Designing a nanobody against a Flavobacteriaceae periplasmic binding fold protein

The target was a type 1 periplasmic binding fold superfamily protein from Flavobacteriaceae, or possibly one domain of it: MMNLSKFLTVFFAAALILTSCSSDDDAPPPVTPEEVVTTMVVTLTDGTDTVTLRFFDEDGADGPTEPTGTVSGALKASTTYTGSISILNETEDPAENVNEEIQEEADDHQFFYIPTNLGVSTTYTDKESDYENANGVQFTSENPVGLTFTMTTTADTGDGMLRFVLRHEPNKDAAGVSGGDITNAGGDPDIDWTFNVSVE

The starting nanobody, numbered sequentially along its chain, was: EVQLQESGGGLVQAGGSLRLSCAASGSSGIFYLMGWYRQAPGKQREVVAVIPYVGVASYVDSVKGRFTISRDNAKNTVYLQMNSLKPEDTAVYYCNVFIVGPKDTEEWGKGTLVTVSS

Computed backbone of the complex, before any changes:
Amino acid sequence: MMNLSKFLTVFFAAALILTSCSSDDDAPPPVTPEEVVTTMVVTLTDGTDTVTLRFFDEDGADGPTEPTGTVSGALKASTTYTGSISILNETEDPAENVNEEIQEEADDHQFFYIPTNLGVSTTYTDKESDYENANGVQFTSENPVGLTFTMTTTADTGDGMLRFVLRHEPNKDAAGVSGGDITNAGGDPDIDWTFNVSVE
Amino acid sequence: EVQLQESGGGLVQAGGSLRLSCAASGSSGIFYLMGWYRQAPGKQREVVAVIPYVGVASYVDSVKGRFTISRDNAKNTVYLQMNSLKPEDTAVYYCNVFIVGPKDTEEWGKGTLVTVSS
């Protein structure tokens, strides 16, 4: 026995869907699953001390609450730091390891480190071939991902900003992109968070 | 209030191994960064290794390849496996944790002495 509401709903809904989808044979890229990212912790270590940058967005990107960023201390001038990035979704219990997803899609993710009024240079220290995809198969490509990096401060002191951007599906082969220039990267922003930083 | 319980220090011959442990308790949140620092007599305290809740550990150059930091997130416990110990590794080793709240908070252990004899 078929309910009248099931019969009517399916029939009319199917007709409307067919009409509205007349020309949609879209590009092949699969839709990546959305991840909620609540937390980014960046650790900068110079061999004697650690500076920690934390961004926390309770609601994720779409929520009404403005995210907060904290910095544990000033960077030293003329100093090289080893940097690493830790990314979590704390809406899950236990918190979800978002680094693992980035690593499993290493060829589809790249971080960019964008200073403003801050005398720093950065170099990627990881690459796609450091990681394995979701099937446990190591990537053979060699473009950067950016979960680890070095950062070297100049002798200049003062206050500035450091912006961390994670792009999903960037064109890493485009001019400048694999070297850390976001200009031609394309893709979608997964993370775009800025810290106020001091150099002393 | 956060409490840190360190263990595993002692006297060992050069080339030997030790494993340090530090259990953290007293927070309902995440210990985002756990690590080990050391201070040799007459020297400043220095980082040895740090490990985030997820992600890649960092090491000072002098211990790379000899020391391994790890953590058990279910127990909020950080470990330092120290292999191929050298007399230069002699120091008081301190557990450190970083806790996120309205204001970032660090807590330090009381330290455990590691002595490496030649």

All structures and outcomes here came from computer predictions of the complex, and none was measured.

1. Gly55Asp, in CDR2, gave a much poorer predicted binder. The glycine had only grazed the target's Asn99, and with aspartate there the nanobody could not be placed with confidence. Glycine allows backbone angles that other residues resist, so its value may have lain in shaping the loop. The starting design remained the parent, the best design so far and the base for the next substitution.

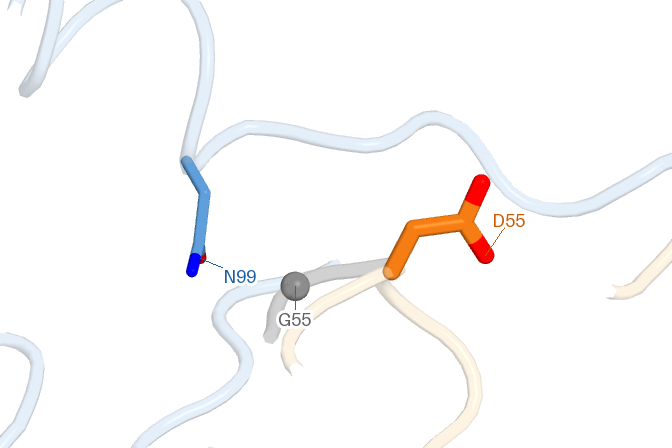
Gly55Asp beside target Asn99, with the old side chain in gray, the new one in orange and target residues in blue, as in all the close-ups. The close-ups each come from a single predicted structure, whose polar contacts are dashed; the discussion ignores those that don't recur across predictions.

2. Asp104Glu, in CDR3, made a better predicted binder and became the new parent. Both acids hydrogen bonded to Thr70 on a target strand, while the nanobody's Val47 lost its contact with target Thr45. Glutamate carries the same charge on a longer arm and may have reached the threonine more comfortably, though the contacts alone did not explain the gain.

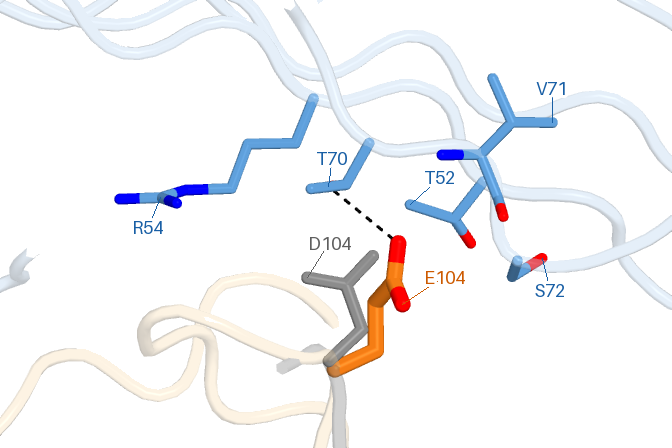
Asp104Glu with target Thr52, Arg54 and Thr70.

3. With Leu33His, in CDR1, the candidate was a poorer predicted binder and was set aside. Leucine had rested against target Thr43, whereas histidine hydrogen bonded to target Thr52. The nanobody's Val47 shifted its backbone hydrogen bond from target Thr48 to Gly47, and its Pro52 lost contact with target Ser86. The new polar bond apparently did not make up for the disturbed packing.

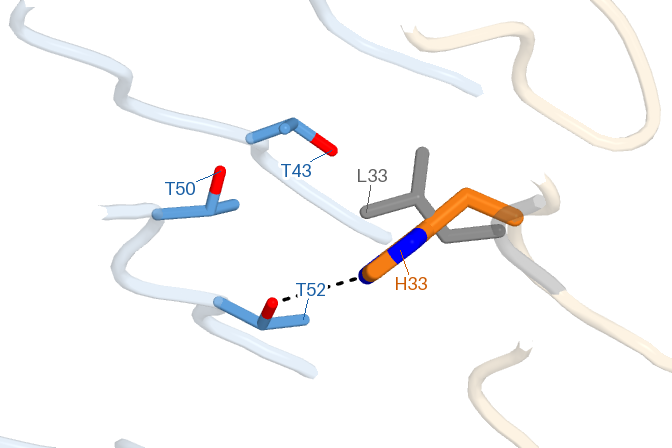
Leu33His with target Thr43, Thr50 and Thr52.

4. Tyr53Ala, in CDR2, produced a much poorer predicted binder. The tyrosine had lain against Leu88, a hydrophobic residue on a target strand, and the alanine candidate had no reliable docking position. A methyl group probably covered too little of the leucine to replace the ring. Tyr53 stayed.

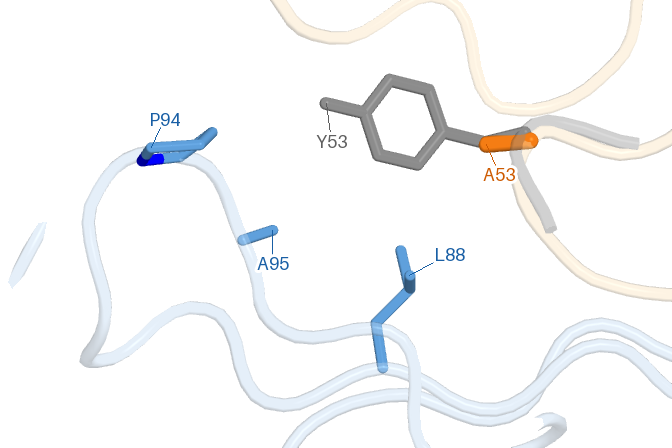
Tyr53Ala, overlaid on the parent's pose, with target Leu88, Pro94 and Ala95.

5. Tyr53Val was also a much poorer predicted binder, and was dropped. The tyrosine's contact with target Leu88 again gave way to an uncertain placement. Valine is hydrophobic but short and branched, so together with alanine it suggested that this position needed the reach or flat face of a ring.

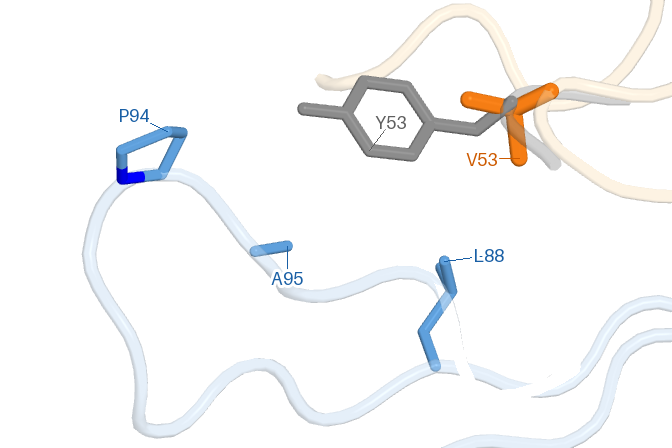
Tyr53Val with target Leu88, Pro94 and Ala95.

6. Gly55Ala left the nanobody a much poorer predicted binder than the parent. Where glycine had brushed target Asn99, adding just a methyl group left no dependable pose. Charge alone was therefore unlikely to explain the aspartate result, and a need for glycine's flexibility or small size fitted both. The glycine was kept.

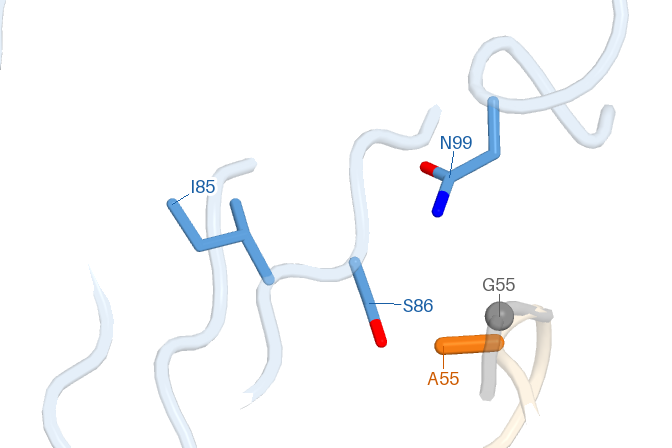
Gly55Ala with target Ile85, Ser86 and Asn99.

7. Ser58Gln, in CDR2, yielded a much better predicted binder. Serine had made only faint contact with target Thr45, Thr82 and Ser84. Glutamine hydrogen bonded to the backbone of target Thr43 and settled against Thr45 and Ser84. Its longer side chain seemed to close a gap, bringing an amide that can both donate and accept hydrogen bonds to a polar strand surface. This candidate became the parent, carrying Asp104Glu + Ser58Gln.

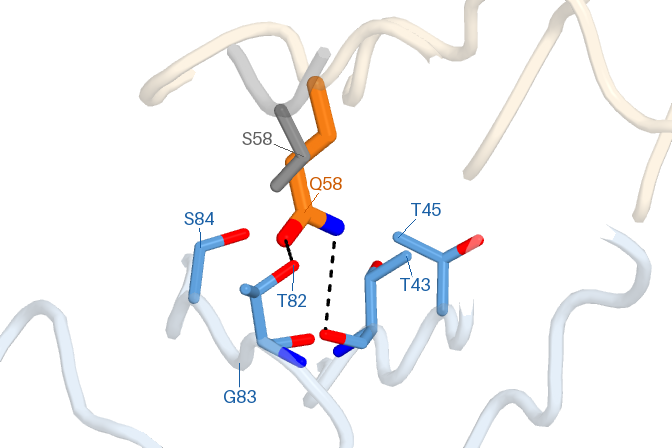
Ser58Gln with target Thr43, Thr45, Thr82 and Ser84.

8. Val100Trp, in CDR3, resulted in a poorer predicted binder. Valine had leaned on target Arg54, and tryptophan spread over Thr52 and Thr70 as well. However, the nanobody's Phe98 lost its own contact with that arginine, and its Gln58 traded the bond to target Thr43 for bonds to Ser84 and the backbone of Thr82. The bulky ring may have nudged its neighbors out of a better arrangement. Valine was retained.

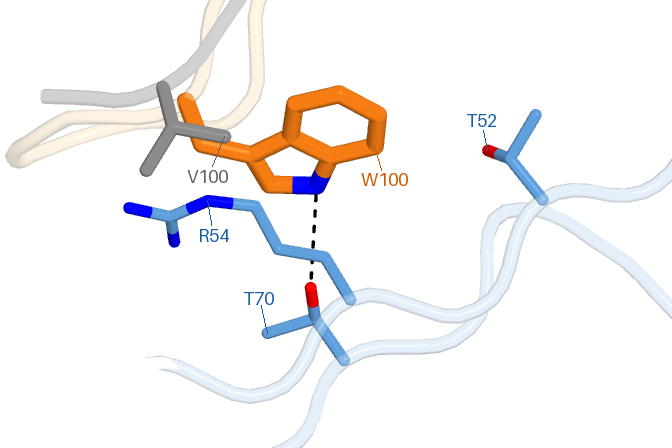
Val100Trp with target Thr52, Arg54 and Thr70.

9. Gly55Ala, now made in the parent containing Gln58, again gave a much poorer predicted binder and was discarded. Alanine did not maintain even the glycine's light touch on target Asn99. The neighboring nanobody residue, Val54, lost its backbone hydrogen bond to target Ser86, and the nanobody's Val60 came away from target Gly47. This supported the idea that the glycine held the CDR2 backbone in a shape that fitted the target.

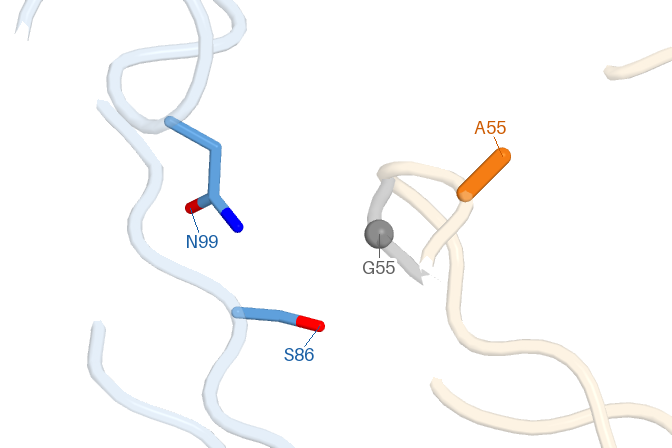
Gly55Ala with target Ser86 and Asn99.

10. Tyr32Ser, in CDR1, made for a much poorer predicted binder. Tyrosine had covered target Thr39, Val41, Arg54, Leu88 and Glu90, hydrogen bonding to the arginine and the glutamate. With serine the nanobody docked differently, and the new side chain only skimmed target Ser86. A hydroxyl without the ring was presumably too short to hold the original site, and the parent stood.

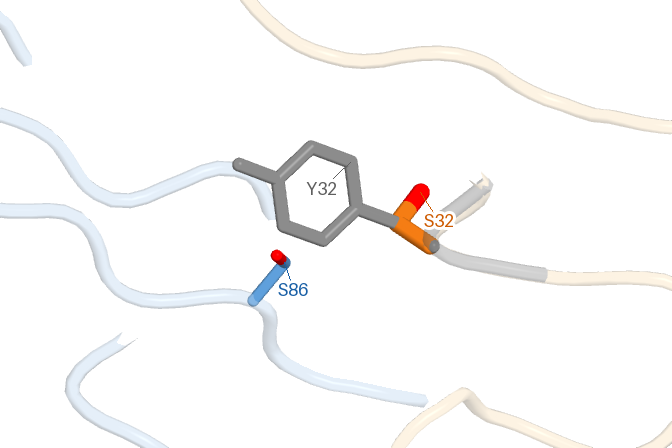
Tyr32Ser with target Ser86, the parent overlaid on the candidate's pose.

11. A much poorer predicted binder came from Tyr32Asn as well. The tyrosine's broad contact, including its bonds to target Arg54 and Glu90, was replaced by a hydrogen bond to target Ser86 in an altered pose. Like serine, asparagine offered polarity without a ring, which appeared insufficient to anchor CDR1. It was not carried forward.

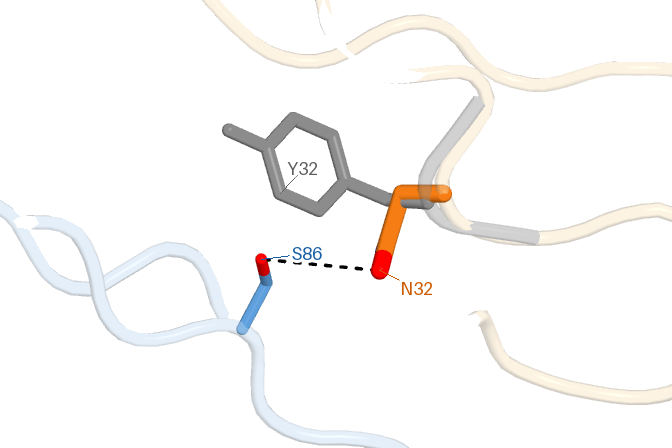
Tyr32Asn with target Ser86, the parent overlaid on the candidate's pose.

12. Val54Ser, in CDR2, turned the parent into a much poorer predicted binder and was rejected. The valine had nestled against target Ser86, Leu88 and Asn97 while its backbone hydrogen bonded to Ser86. The serine candidate found no convincing pose. Serine has the same backbone groups, so the loss probably came from removing the nonpolar side chain that helped seat them.

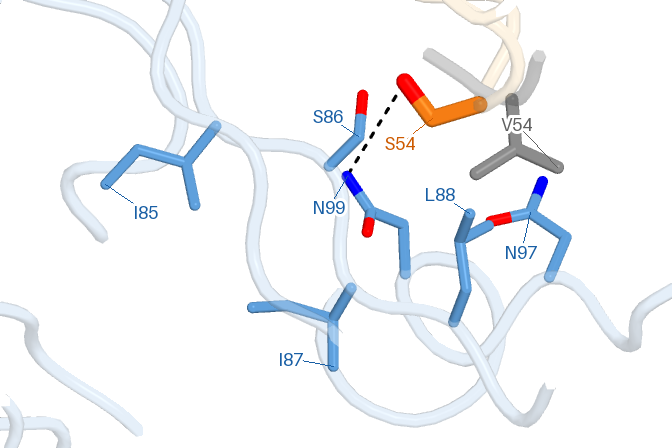
Val54Ser with target Ser86, Leu88, Asn97 and Asn99.

13. With Val56Gly, also in CDR2, the nanobody was a much poorer predicted binder. Valine had pressed against target Thr148, while glycine merely brushed Ser84. The nanobody's Gln58 moved its bond from the backbone of target Thr43 to that of Thr82, its Val47 lost a backbone bond to target Thr48, and its Val60 left target Gly47. A second glycine beside Gly55 may have loosened the loop as well as removing a contact. Val56 stayed.

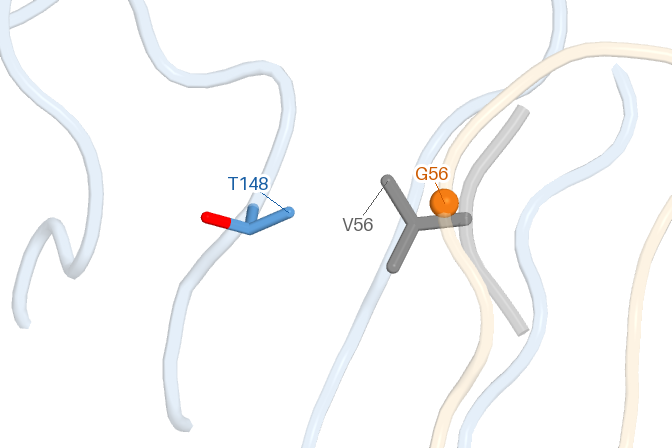
Val56Gly with target Thr148.

14. Leu33Arg, in CDR1, gave a much poorer predicted binder and went no further. Leucine had contacted target Thr43, but with arginine the complex could not be modelled confidently. A long, charged side chain was probably hard to accommodate against these threonine-rich strands, consistent with the milder setback from polar histidine.

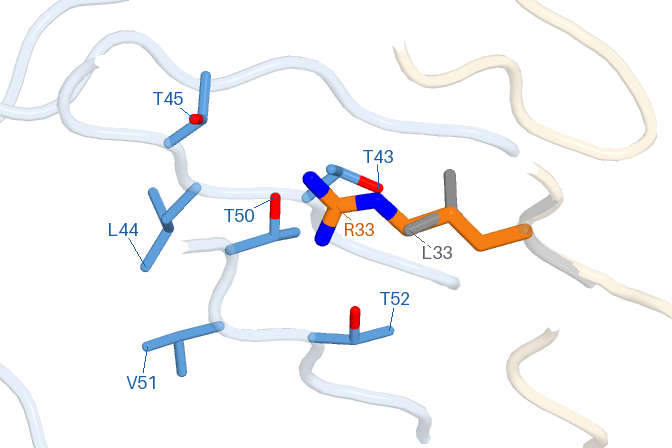
Leu33Arg, overlaid on the parent's pose, with target Thr43, Thr45, Thr50 and Thr52.

15. Tyr32His, in CDR1, produced a better predicted binder and became the parent. Histidine kept the packing and hydrogen bond with Glu90, in a target loop, but gave up the tyrosine's contacts with target Thr39, Val41, Arg54 and Leu88. The nanobody's Ile30 now reached target Leu88, and its Val47 moved from target Gly47 to Asp49 and Thr50. Its Leu33 left target Thr43, and its Tyr37 lost a bond to target Thr50. Unlike serine or asparagine, histidine offered a ring that could still engage the glutamate, and its smaller size may have let the interface resettle. The mixed gains and losses did not identify a single cause.

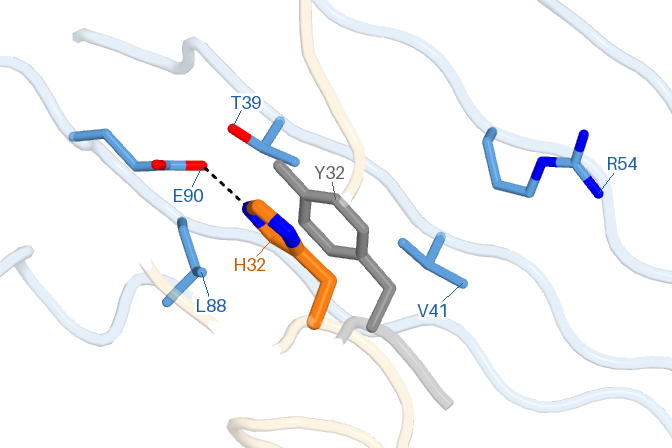
Tyr32His with target Thr39, Val41, Arg54, Leu88 and Glu90.

16. Tyr59Leu, in CDR2, was about as good a predicted binder as the parent, which was kept. Tyrosine had scarcely reached target Thr45, and leucine made no consistent contact, although the nanobody's Val56 gained a backbone hydrogen bond to target Ser84. The side chain at this position seemed to contribute little.

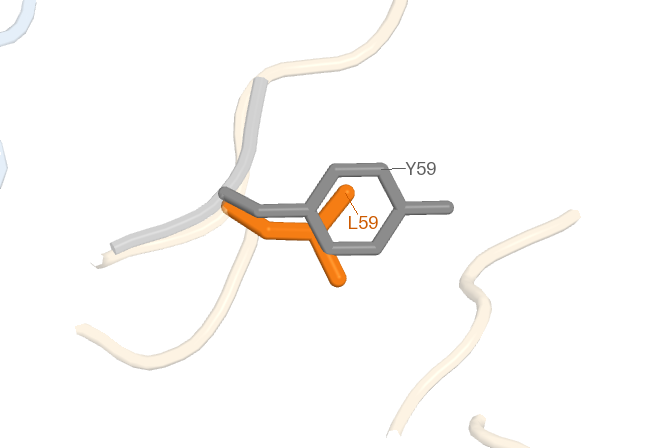
Tyr59Leu, with no target residue close enough to be drawn.

17. Leu33Ile, in CDR1, was neither a better nor a poorer predicted binder to any clear degree, so the parent remained. Leucine in this parent sat against target Thr52. Isoleucine held that contact and added target Val41, while the nanobody's Ile30 lost target Leu88. Alongside histidine and arginine, this suggested that the site preferred a medium nonpolar side chain but tolerated different branching.

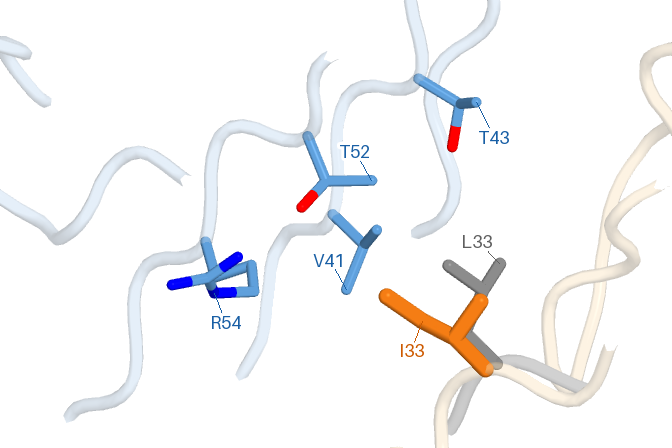
Leu33Ile with target Val41, Thr43, Thr52 and Arg54.

The best design overall carried Tyr32His + Ser58Gln + Asp104Glu and was a much better predicted binder than the start, with a confidently modelled interface. Its sequence was: EVQLQESGGGLVQAGGSLRLSCAASGSSGIFHLMGWYRQAPGKQREVVAVIPYVGVAQYVDSVKGRFTISRDNAKNTVYLQMNSLKPEDTAVYYCNVFIVGPKETEEWGKGTLVTVSS

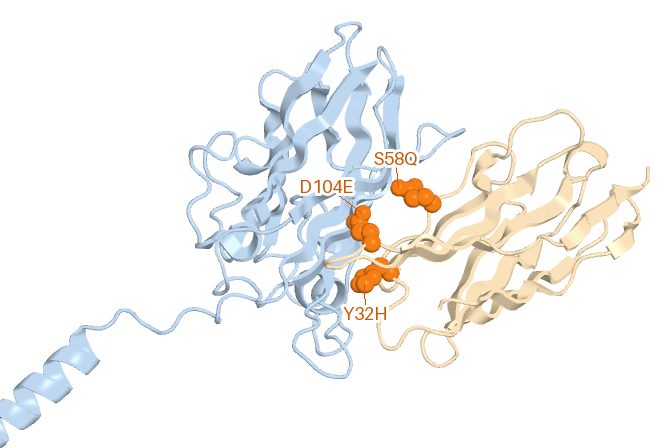
The final complex, with the target in pale blue, the nanobody in pale orange and the side chains that differ from the start as orange spheres.

Against this target, the predictions favored a CDR2 fitted closely to the strand bearing Ser86 and Leu88. That meant an aromatic ring at nanobody position 53 against the leucine, valine at 54 with its backbone bonded to the serine, glycine at 55 and valine at 56. Glutamine at 58 brought the largest gain, and in the final model it hydrogen bonded to target Ser84 and the backbones of Thr43 and Thr82.

In CDR1, they favored a hydrogen-bonding ring at position 32 facing target Glu90, with histidine ahead of tyrosine, and leucine or isoleucine at 33 against target Thr52. In CDR3, they preferred compact valine at 100 and glutamate at 104, which in the final model bonded to target Thr70 and formed a salt bridge with target Arg54. The nanobody's Phe98 and its framework residues Val47, Val60 and Asp61 also made contact, but were never varied.

The changes to avoid, by these predictions, were adding a side chain at nanobody position 55, shrinking 53, 54 or 56, putting a small polar residue at 32, putting a polar or charged one at 33, and placing a bulky ring at 100.